Target, a DUF1934 domain-containing protein from Bacillota: MLMISGDSMKKHIVVKQKHLYTGERNLMFEGKAFFSNTDGCIRLSYTEGHSDTQVSVEAGEDELRITRDGEIITRLSFRHQLETTGSLLSEFGTIDIGVFTHKYIKKENIIAIEYDILSGGEVTDGYRILWIIKEEQA

Starting design, a 73-residue helical minibinder: MTKREELEEMKRRLMLAAFELTFSPDYKELKPIYKAIATFGVILLQLDEIPEEEYDAVIAAGEAFLAAWRASR

The predicted pose of the binder on its target:
Amino acid sequence: MLMISGDSMKKHIVVKQKHLYTGERNLMFEGKAFFSNTDGCIRLSYTEGHSDTQVSVEAGEDELRITRDGEIITRLSFRHQLETTGSLLSEFGTIDIGVFTHKYIKKENIIAIEYDILSGGEVTDGYRILWIIKEEQA
Amino acid sequence: MTKREELEEMKRRLMLAAFELTFSPDYKELKPIYKAIATFGVILLQLDEIPEEEYDAVIAAGEAFLAAWRASR
């Protein structure tokens, strides 16, 4: 795969997760990620080492999309104060889940979502995910 | 709700448990748990091959597994 110089690069990022209802905090990733910021969309790509999961994030003005490609293929989207439908695909089937986004914040060096997972109309879990994007020193 | 419908709902619950597990930073240490979930889920894909006399036992095993999973969260 050819990479186009100038619009894509690697940046150091930190990805943190907090479970909203238990308070458990986890470091999901820290290291170099592919990064681009074009047409108002930040794109990140990295591998979570704990699970060998390939993560792709597309953070637009009004919607954040995540694809996680691992044991389960996960496609989620997040829209500030809206419910969206996500999908989970595994070797034993595919299901849809509900995702209600409480907050979507996008700034130059920080992306955050706070959301609930819904199944059967009921909240089953909730998370906050924070992406911290660090500038490389010259 | 029929016994088949109960088995289908069991598959959905197993998928949600597997999904939650993939967010764990300790996933490599928890991978045997994912494998157990996936193995049971694959068995449930073949519902027509499960003898009807075994449906209650299969449902009970799935419920016990999911209860143990919830307790370990």

The site lies mostly on target strands. Binder helix 1 covers a hydrophobic patch around target L88, I95 and I117, bordered by the charged R68 and D125. Helix 2 meets target H50, D52, E71, E91 and F92. All structures, and every gain, loss or lack of change described here, come from computation rather than measurement.

## Variant 1: E20L and I37M

Binder E20 lies near the like-charged target D125, and I37 grazes target F92. With E20L and I37M, the variant ranks about level with the starting design, which remains the running best. L20 rests against target D125 and Y127, while M37 makes no lasting contact. Removing the charge repulsion appears insufficient here.

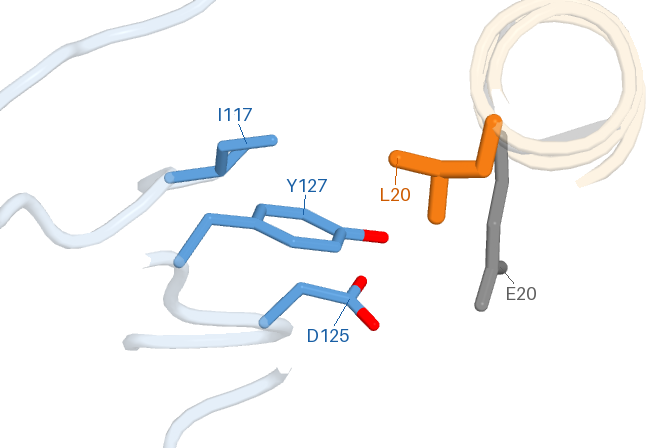
E20L near target D125 and Y127, with the old side chain gray, the new one orange and target residues blue. Throughout, dashed lines are the polar contacts of just the one model drawn; the discussion ignores those that don't recur across predictions.

## Variant 2: K11V and A18V

K11V and A18V replace helix 1 residues that only brush the target, both at F92 and A18 also at I72. The pair is predicted to be neutral and is not kept. V18 settles against target I72, and binder K35 pairs with target E91, but lost hydrogen bonds to target R68 and G49 may offset these gains.

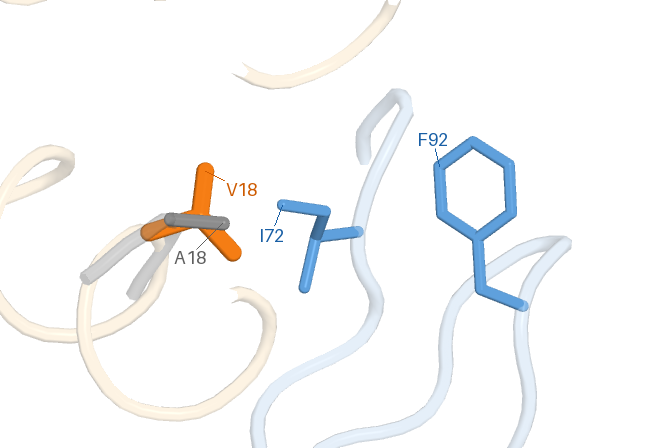
A18V beside target I72 and F92.

## Variant 3: I37E and A38S

In helix 2, I37E replaces a marginal contact with target F92, and A38S an alanine lying against target E91 and F92. Predicted affinity is essentially unchanged, so the starting design stays. Neither new side chain engages the target steadily, suggesting that the original contacts contribute little.

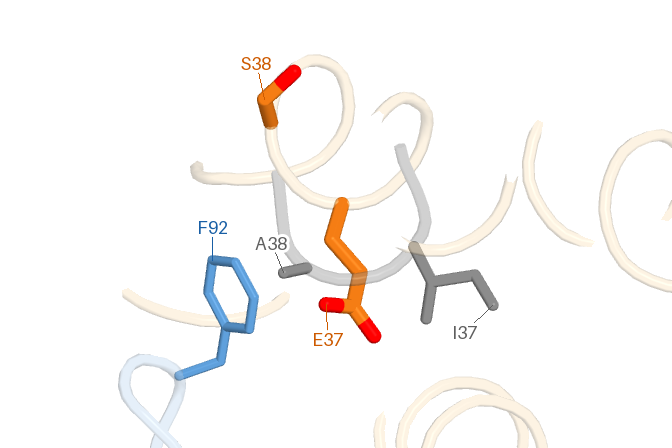
A38S and I37E near target F92, with the old binder laid onto the new pose.

## Variant 4: E20D and V42N

E20D shortens the acid near target D125, and V42N puts an amide where valine skims target E91 and F92. This variant ranks far better and becomes the running best, carrying both swaps forward. D20 remains near target D125 but hydrogen-bonds to target Y127, which binder F19 and F23 now also touch. N42 stays peripheral. The shorter acid plausibly places its carboxylate well for the tyrosine hydroxyl, although neither swap is tested alone.

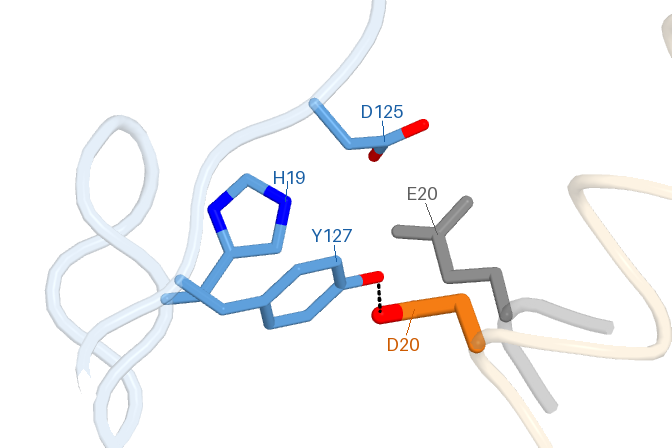
E20D among target H19, D125 and Y127.

## Variant 5: F23S and R73S

Binder F23 sits against target Q17, M28, R68 and Y127, and the terminal R73 hydrogen-bonds to target H19. After F23S and R73S, predicted affinity falls sharply, and both are dropped. S23 offers only a hydrogen bond to target R68, and S73 disengages. Serine is probably too small to replace either the ring's surface or the arginine's reach.

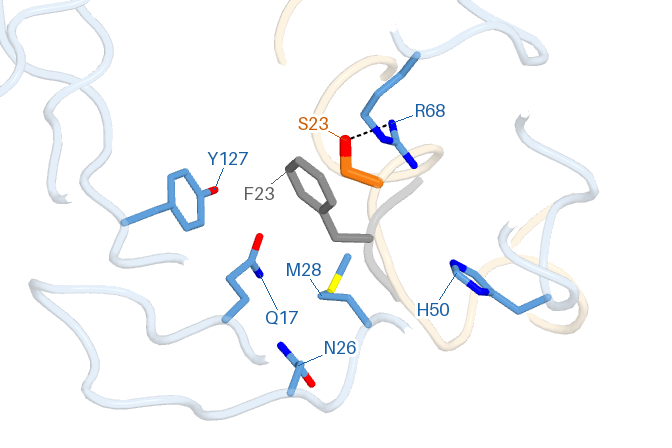
F23S with target Q17, M28, R68 and Y127.

## Variant 6: F19Y and Y55F

F19Y adds a hydroxyl to the ring lying against target T74, L88, I117 and Y127, while Y55F removes one from a helix 3 residue outside the interface. The pair scores far above the running best and takes its place. Y19 keeps those contacts, reaches target L76 and hydrogen-bonds to target Y115. F55 remains out of contact, so satisfying a polar group within the hydrophobic patch is the likelier explanation, though the swaps are not separated.

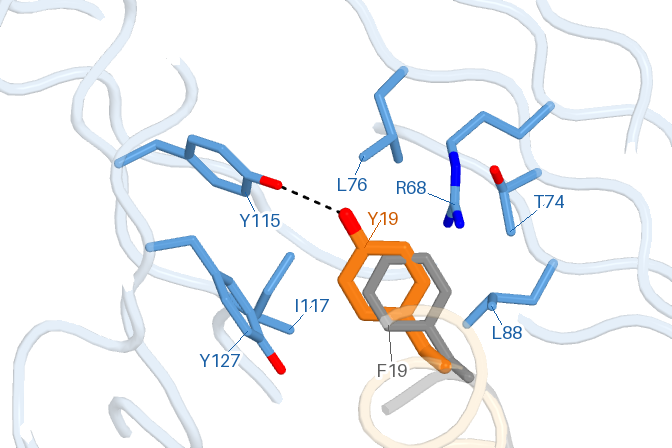
F19Y among target T74, L76, L88, Y115, I117 and Y127.

## Variant 7: Y27F and A38M

Binder Y27 touches target S51, and A38 touches target F92. Together, Y27F and A38M are predicted to impair binding and are not retained. F27 adds target E71, and M38 spreads over target S90, E91 and F92, but helix 1 loses some contacts, including binder K11's hydrogen bond. Extra bulk at position 38 may shift how that helix sits.

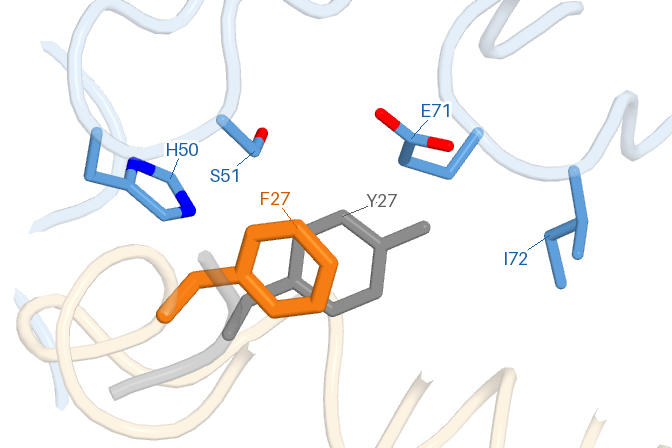
Y27F beside target S51 and E71.

## Variant 8: Y19L and F23H

Y19L replaces the ring bonded to target Y115, and F23H the ring spanning target Q17, M28, R68, Y127 and I129. The variant ranks far worse and is set aside. L19 reaches only target I72 and L88, while H23 keeps target M28 and hydrogen-bonds to Q17 and R68. The new polar contacts apparently cannot repay the lost aromatic packing and Y115 bond.

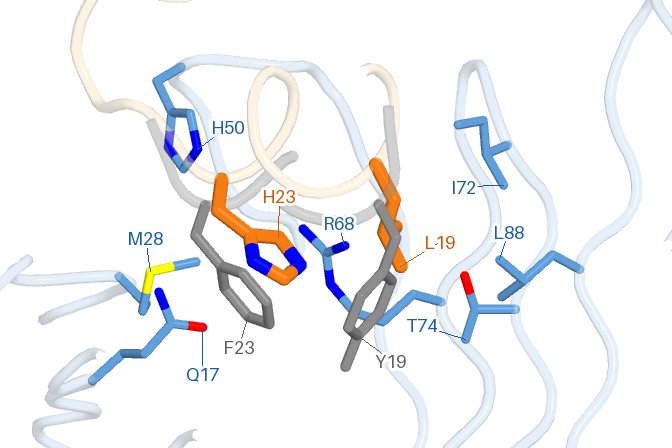
F23H and Y19L with target Q17, M28, R68, I72 and L88.

## Variant 9: T39R and R73L

Binder T39 scarcely meets target F92, whereas R73 contacts target H19 and T22 and forms a salt bridge with D125. T39R with R73L is predicted to be strongly deleterious, leaving the running best unchanged. Neither new residue holds onto the target. Loss of the terminal arginine's polar contacts is the likely cost.

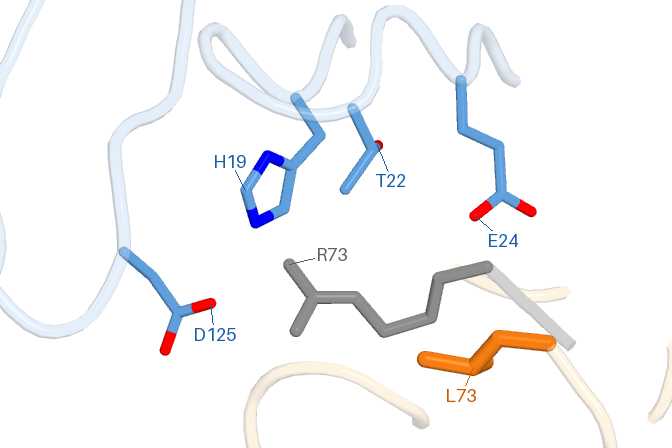
R73L near target H19, T22 and D125.

## Variant 10: D20Y and K28Q

D20Y replaces the hydrogen-bond partner of target Y127, and K28Q the lysine paired with target D52. Predicted affinity drops steeply, and neither swap is kept. Y20 lies against target H19 and Y127 and bonds to E24, while Q28 bonds to the backbone of target H50. These contacts seem poor substitutes for the aspartate's hydrogen bond and the lysine's salt bridge.

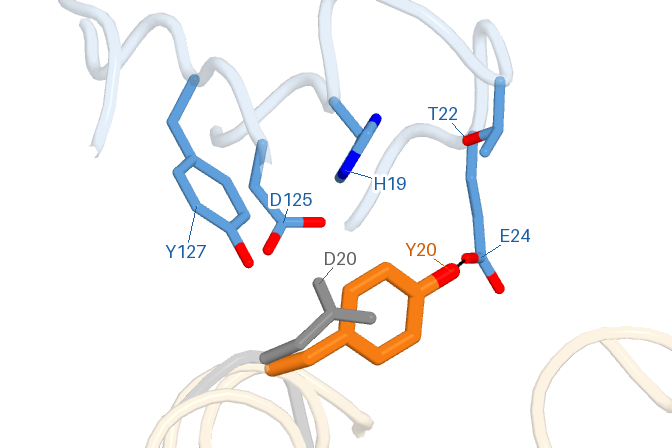
D20Y among target H19, E24, D125 and Y127.

## Variant 11: R12Y and T22Y

Binder R12 hydrogen-bonds to target S119 and the D96 backbone, and binder T22 to target H50 and R68. With R12Y and T22Y, the design scores far below the running best and is discarded. Its placement on the target is too uncertain to assign new contacts. The bulky rings may fit poorly at these hydrogen-bonding sites.

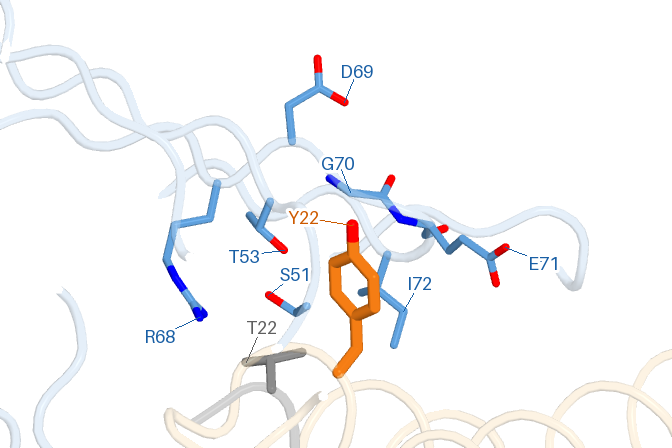
T22Y near target S51, R68 and E71, with the variant laid onto the earlier design's pose.

## Variant 12: K11Y and F23R

K11Y changes the lysine bonded to the backbone of target F92, and F23R the ring beside target M28, R68 and I129. The variant ranks worse and is not carried forward. Y11 hydrogen-bonds to target S90 and G93. R23 bonds to target Q17, but loses M28 and I129 and brings a positive charge near target R68. Repulsion and lost packing may outweigh the added bonds.

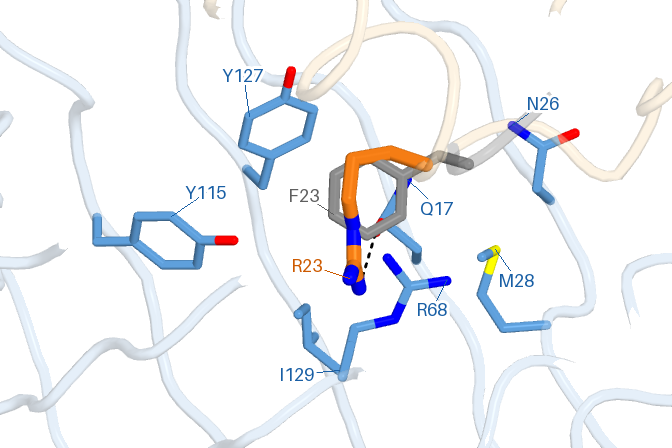
F23R with target Q17, M28, R68 and I129.

## Variant 13: K11Y and R73G

K11Y again replaces the lysine at target F92, now with R73G, which removes the side chain reaching target H19, T22 and D125. This combination is predicted to impair binding severely and is dropped. Y11 makes the same contacts as in variant 12, while G73 has no stable partner. The missing arginine probably matters, although the effect of Y11 alone is unknown.

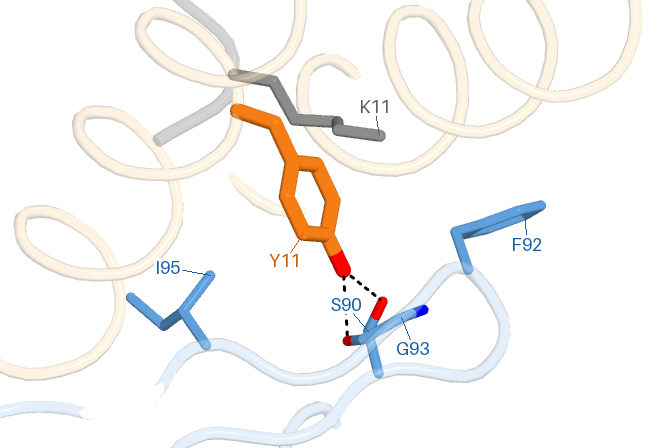
K11Y beside target S90, F92, G93 and I95.

## Variant 14: L16K and K31L

Binder L16 rests on target I95, and K31 forms a salt bridge with target E71. L16K and K31L together rank far worse, so the running best stands. The complex cannot be modelled reliably, leaving only a chemical inference: one swap brings a charge to a hydrophobic patch, and the other removes a complementary charge.

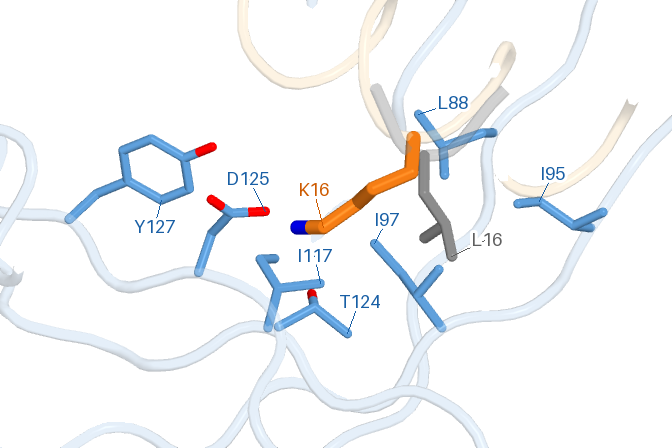
L16K near target L88, I95, I97 and I117, with the variant laid onto the earlier design's pose.

## Variant 15: L16F and P25Y

L16F enlarges the residue on target I95, and P25Y replaces a loop proline that brushes target N26 and H50. Predicted affinity falls markedly, and both swaps are rejected. F16 reaches more of the target, including L88, I97 and I117, and the Y25 backbone bonds to target N26. However, binder Y19 loses target L76 and binder K28 its salt bridge. The larger ring or the loss of a rigid proline may disturb the fit.

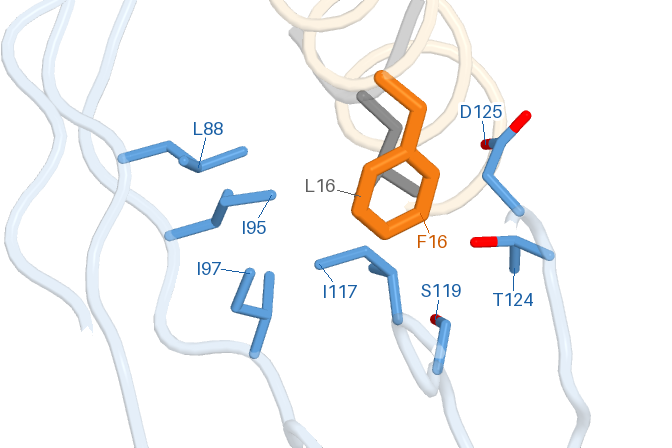
L16F among target L88, I95, I97 and I117.

## Variant 16: F23W and A38V

F23W expands the ring against target M28, R68 and Y127, and A38V adds bulk beside target F92. The variant scores far below the running best and is not kept. W23 touches the same side chains but loses the backbone hydrogen bond to target N26, and V38 meets target E91 instead of F92. Crowding is possible, but these modest changes do not explain so large a drop.

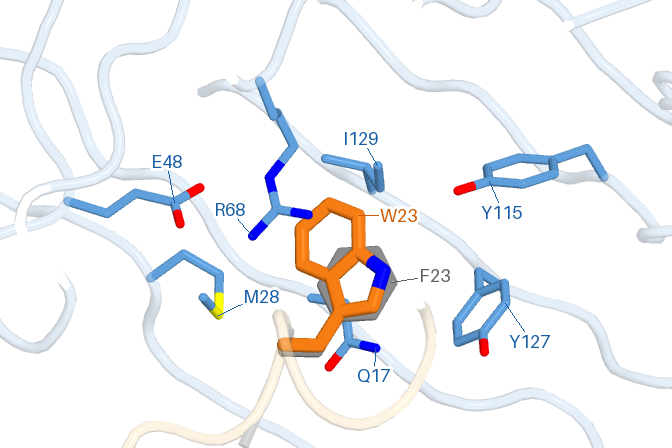
F23W with target Q17, M28, R68, Y127 and I129.

## Variant 17: F23Y and R73A

F23Y adds a hydroxyl to the ring near target M28 and Y127, while R73A truncates the partner of target H19 and D125. The pair is predicted to be highly deleterious and is set aside. Y23 preserves the ring's packing and gains a hydrogen bond to target Y115, though it loses the one to N26. A73 disengages, which may be the greater cost.

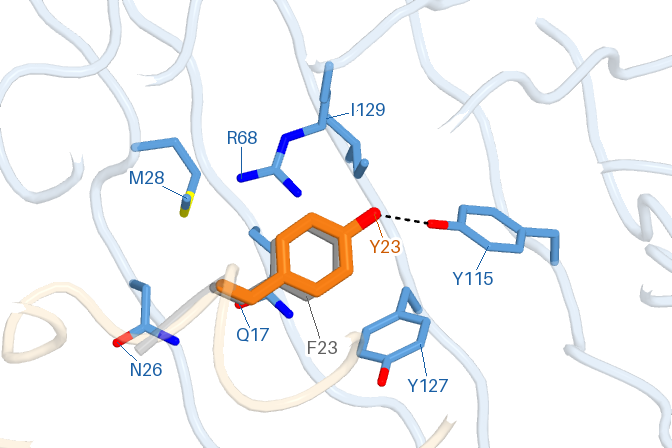
F23Y with target N26, M28, Y115 and Y127.

## Variant 18: R12V and K35V

Binder R12 contacts target I95, D96 and S119, and K35 forms salt bridges with target E71 and E91. With R12V and K35V, the variant ranks far worse, and the running best holds. V12 retains only target I95, and V35 has no lasting contact. Short nonpolar side chains cannot supply the lost hydrogen bonds and charge pairs, which likely accounts for the result.

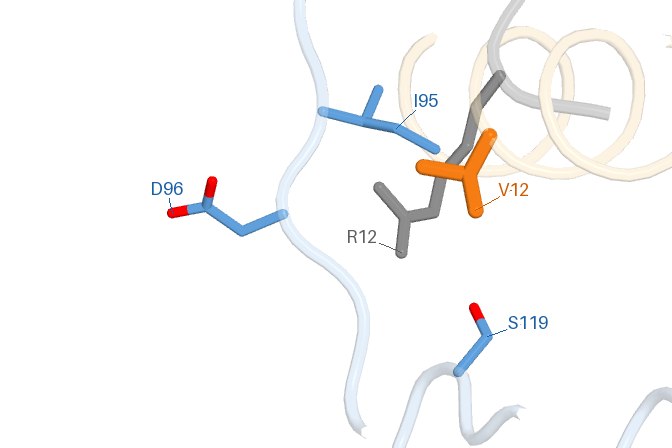
R12V beside target I95, D96 and S119.

## Final design

The overall best is variant 6, which carries F19Y, E20D, V42N and Y55F. It ranks far better than the starting design, and its interface is predicted with confidence.

Final sequence: MTKREELEEMKRRLMLAAYDLTFSPDYKELKPIYKAIATFGNILLQLDEIPEEEFDAVIAAGEAFLAAWRASR

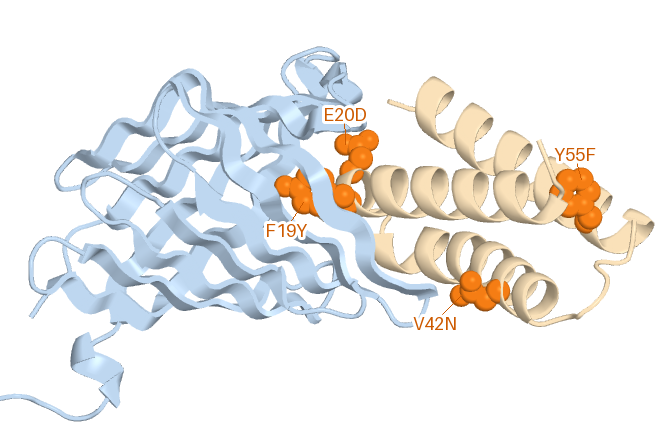
The final complex, with the target pale blue, the binder pale orange and side chains that differ from the start as orange spheres.

## What the predictions favor

Because the swaps come in pairs, preferences at single positions are inferences. On binder helix 1, the predictions favor tyrosine at 19, covering the hydrophobic patch and bonding to target Y115, aspartate at 20, bonding to target Y127, and phenylalanine at 23. Binder M15 and L16 add aliphatic packing around target I95.

Around this core, they favor hydrogen bonds from binder R12 and T22, and positive side chains facing the target's acids: K28 to D52, K31 to E71, K35 to E71 and E91, and R73 to D125. Binder positions 18 and 37 appear tolerant, while 38 seems best kept small. The predictions disfavor replacing F23 or R73, removing the lysine salt bridges, and placing charge or extra bulk at position 16, even when a swap adds contacts of its own.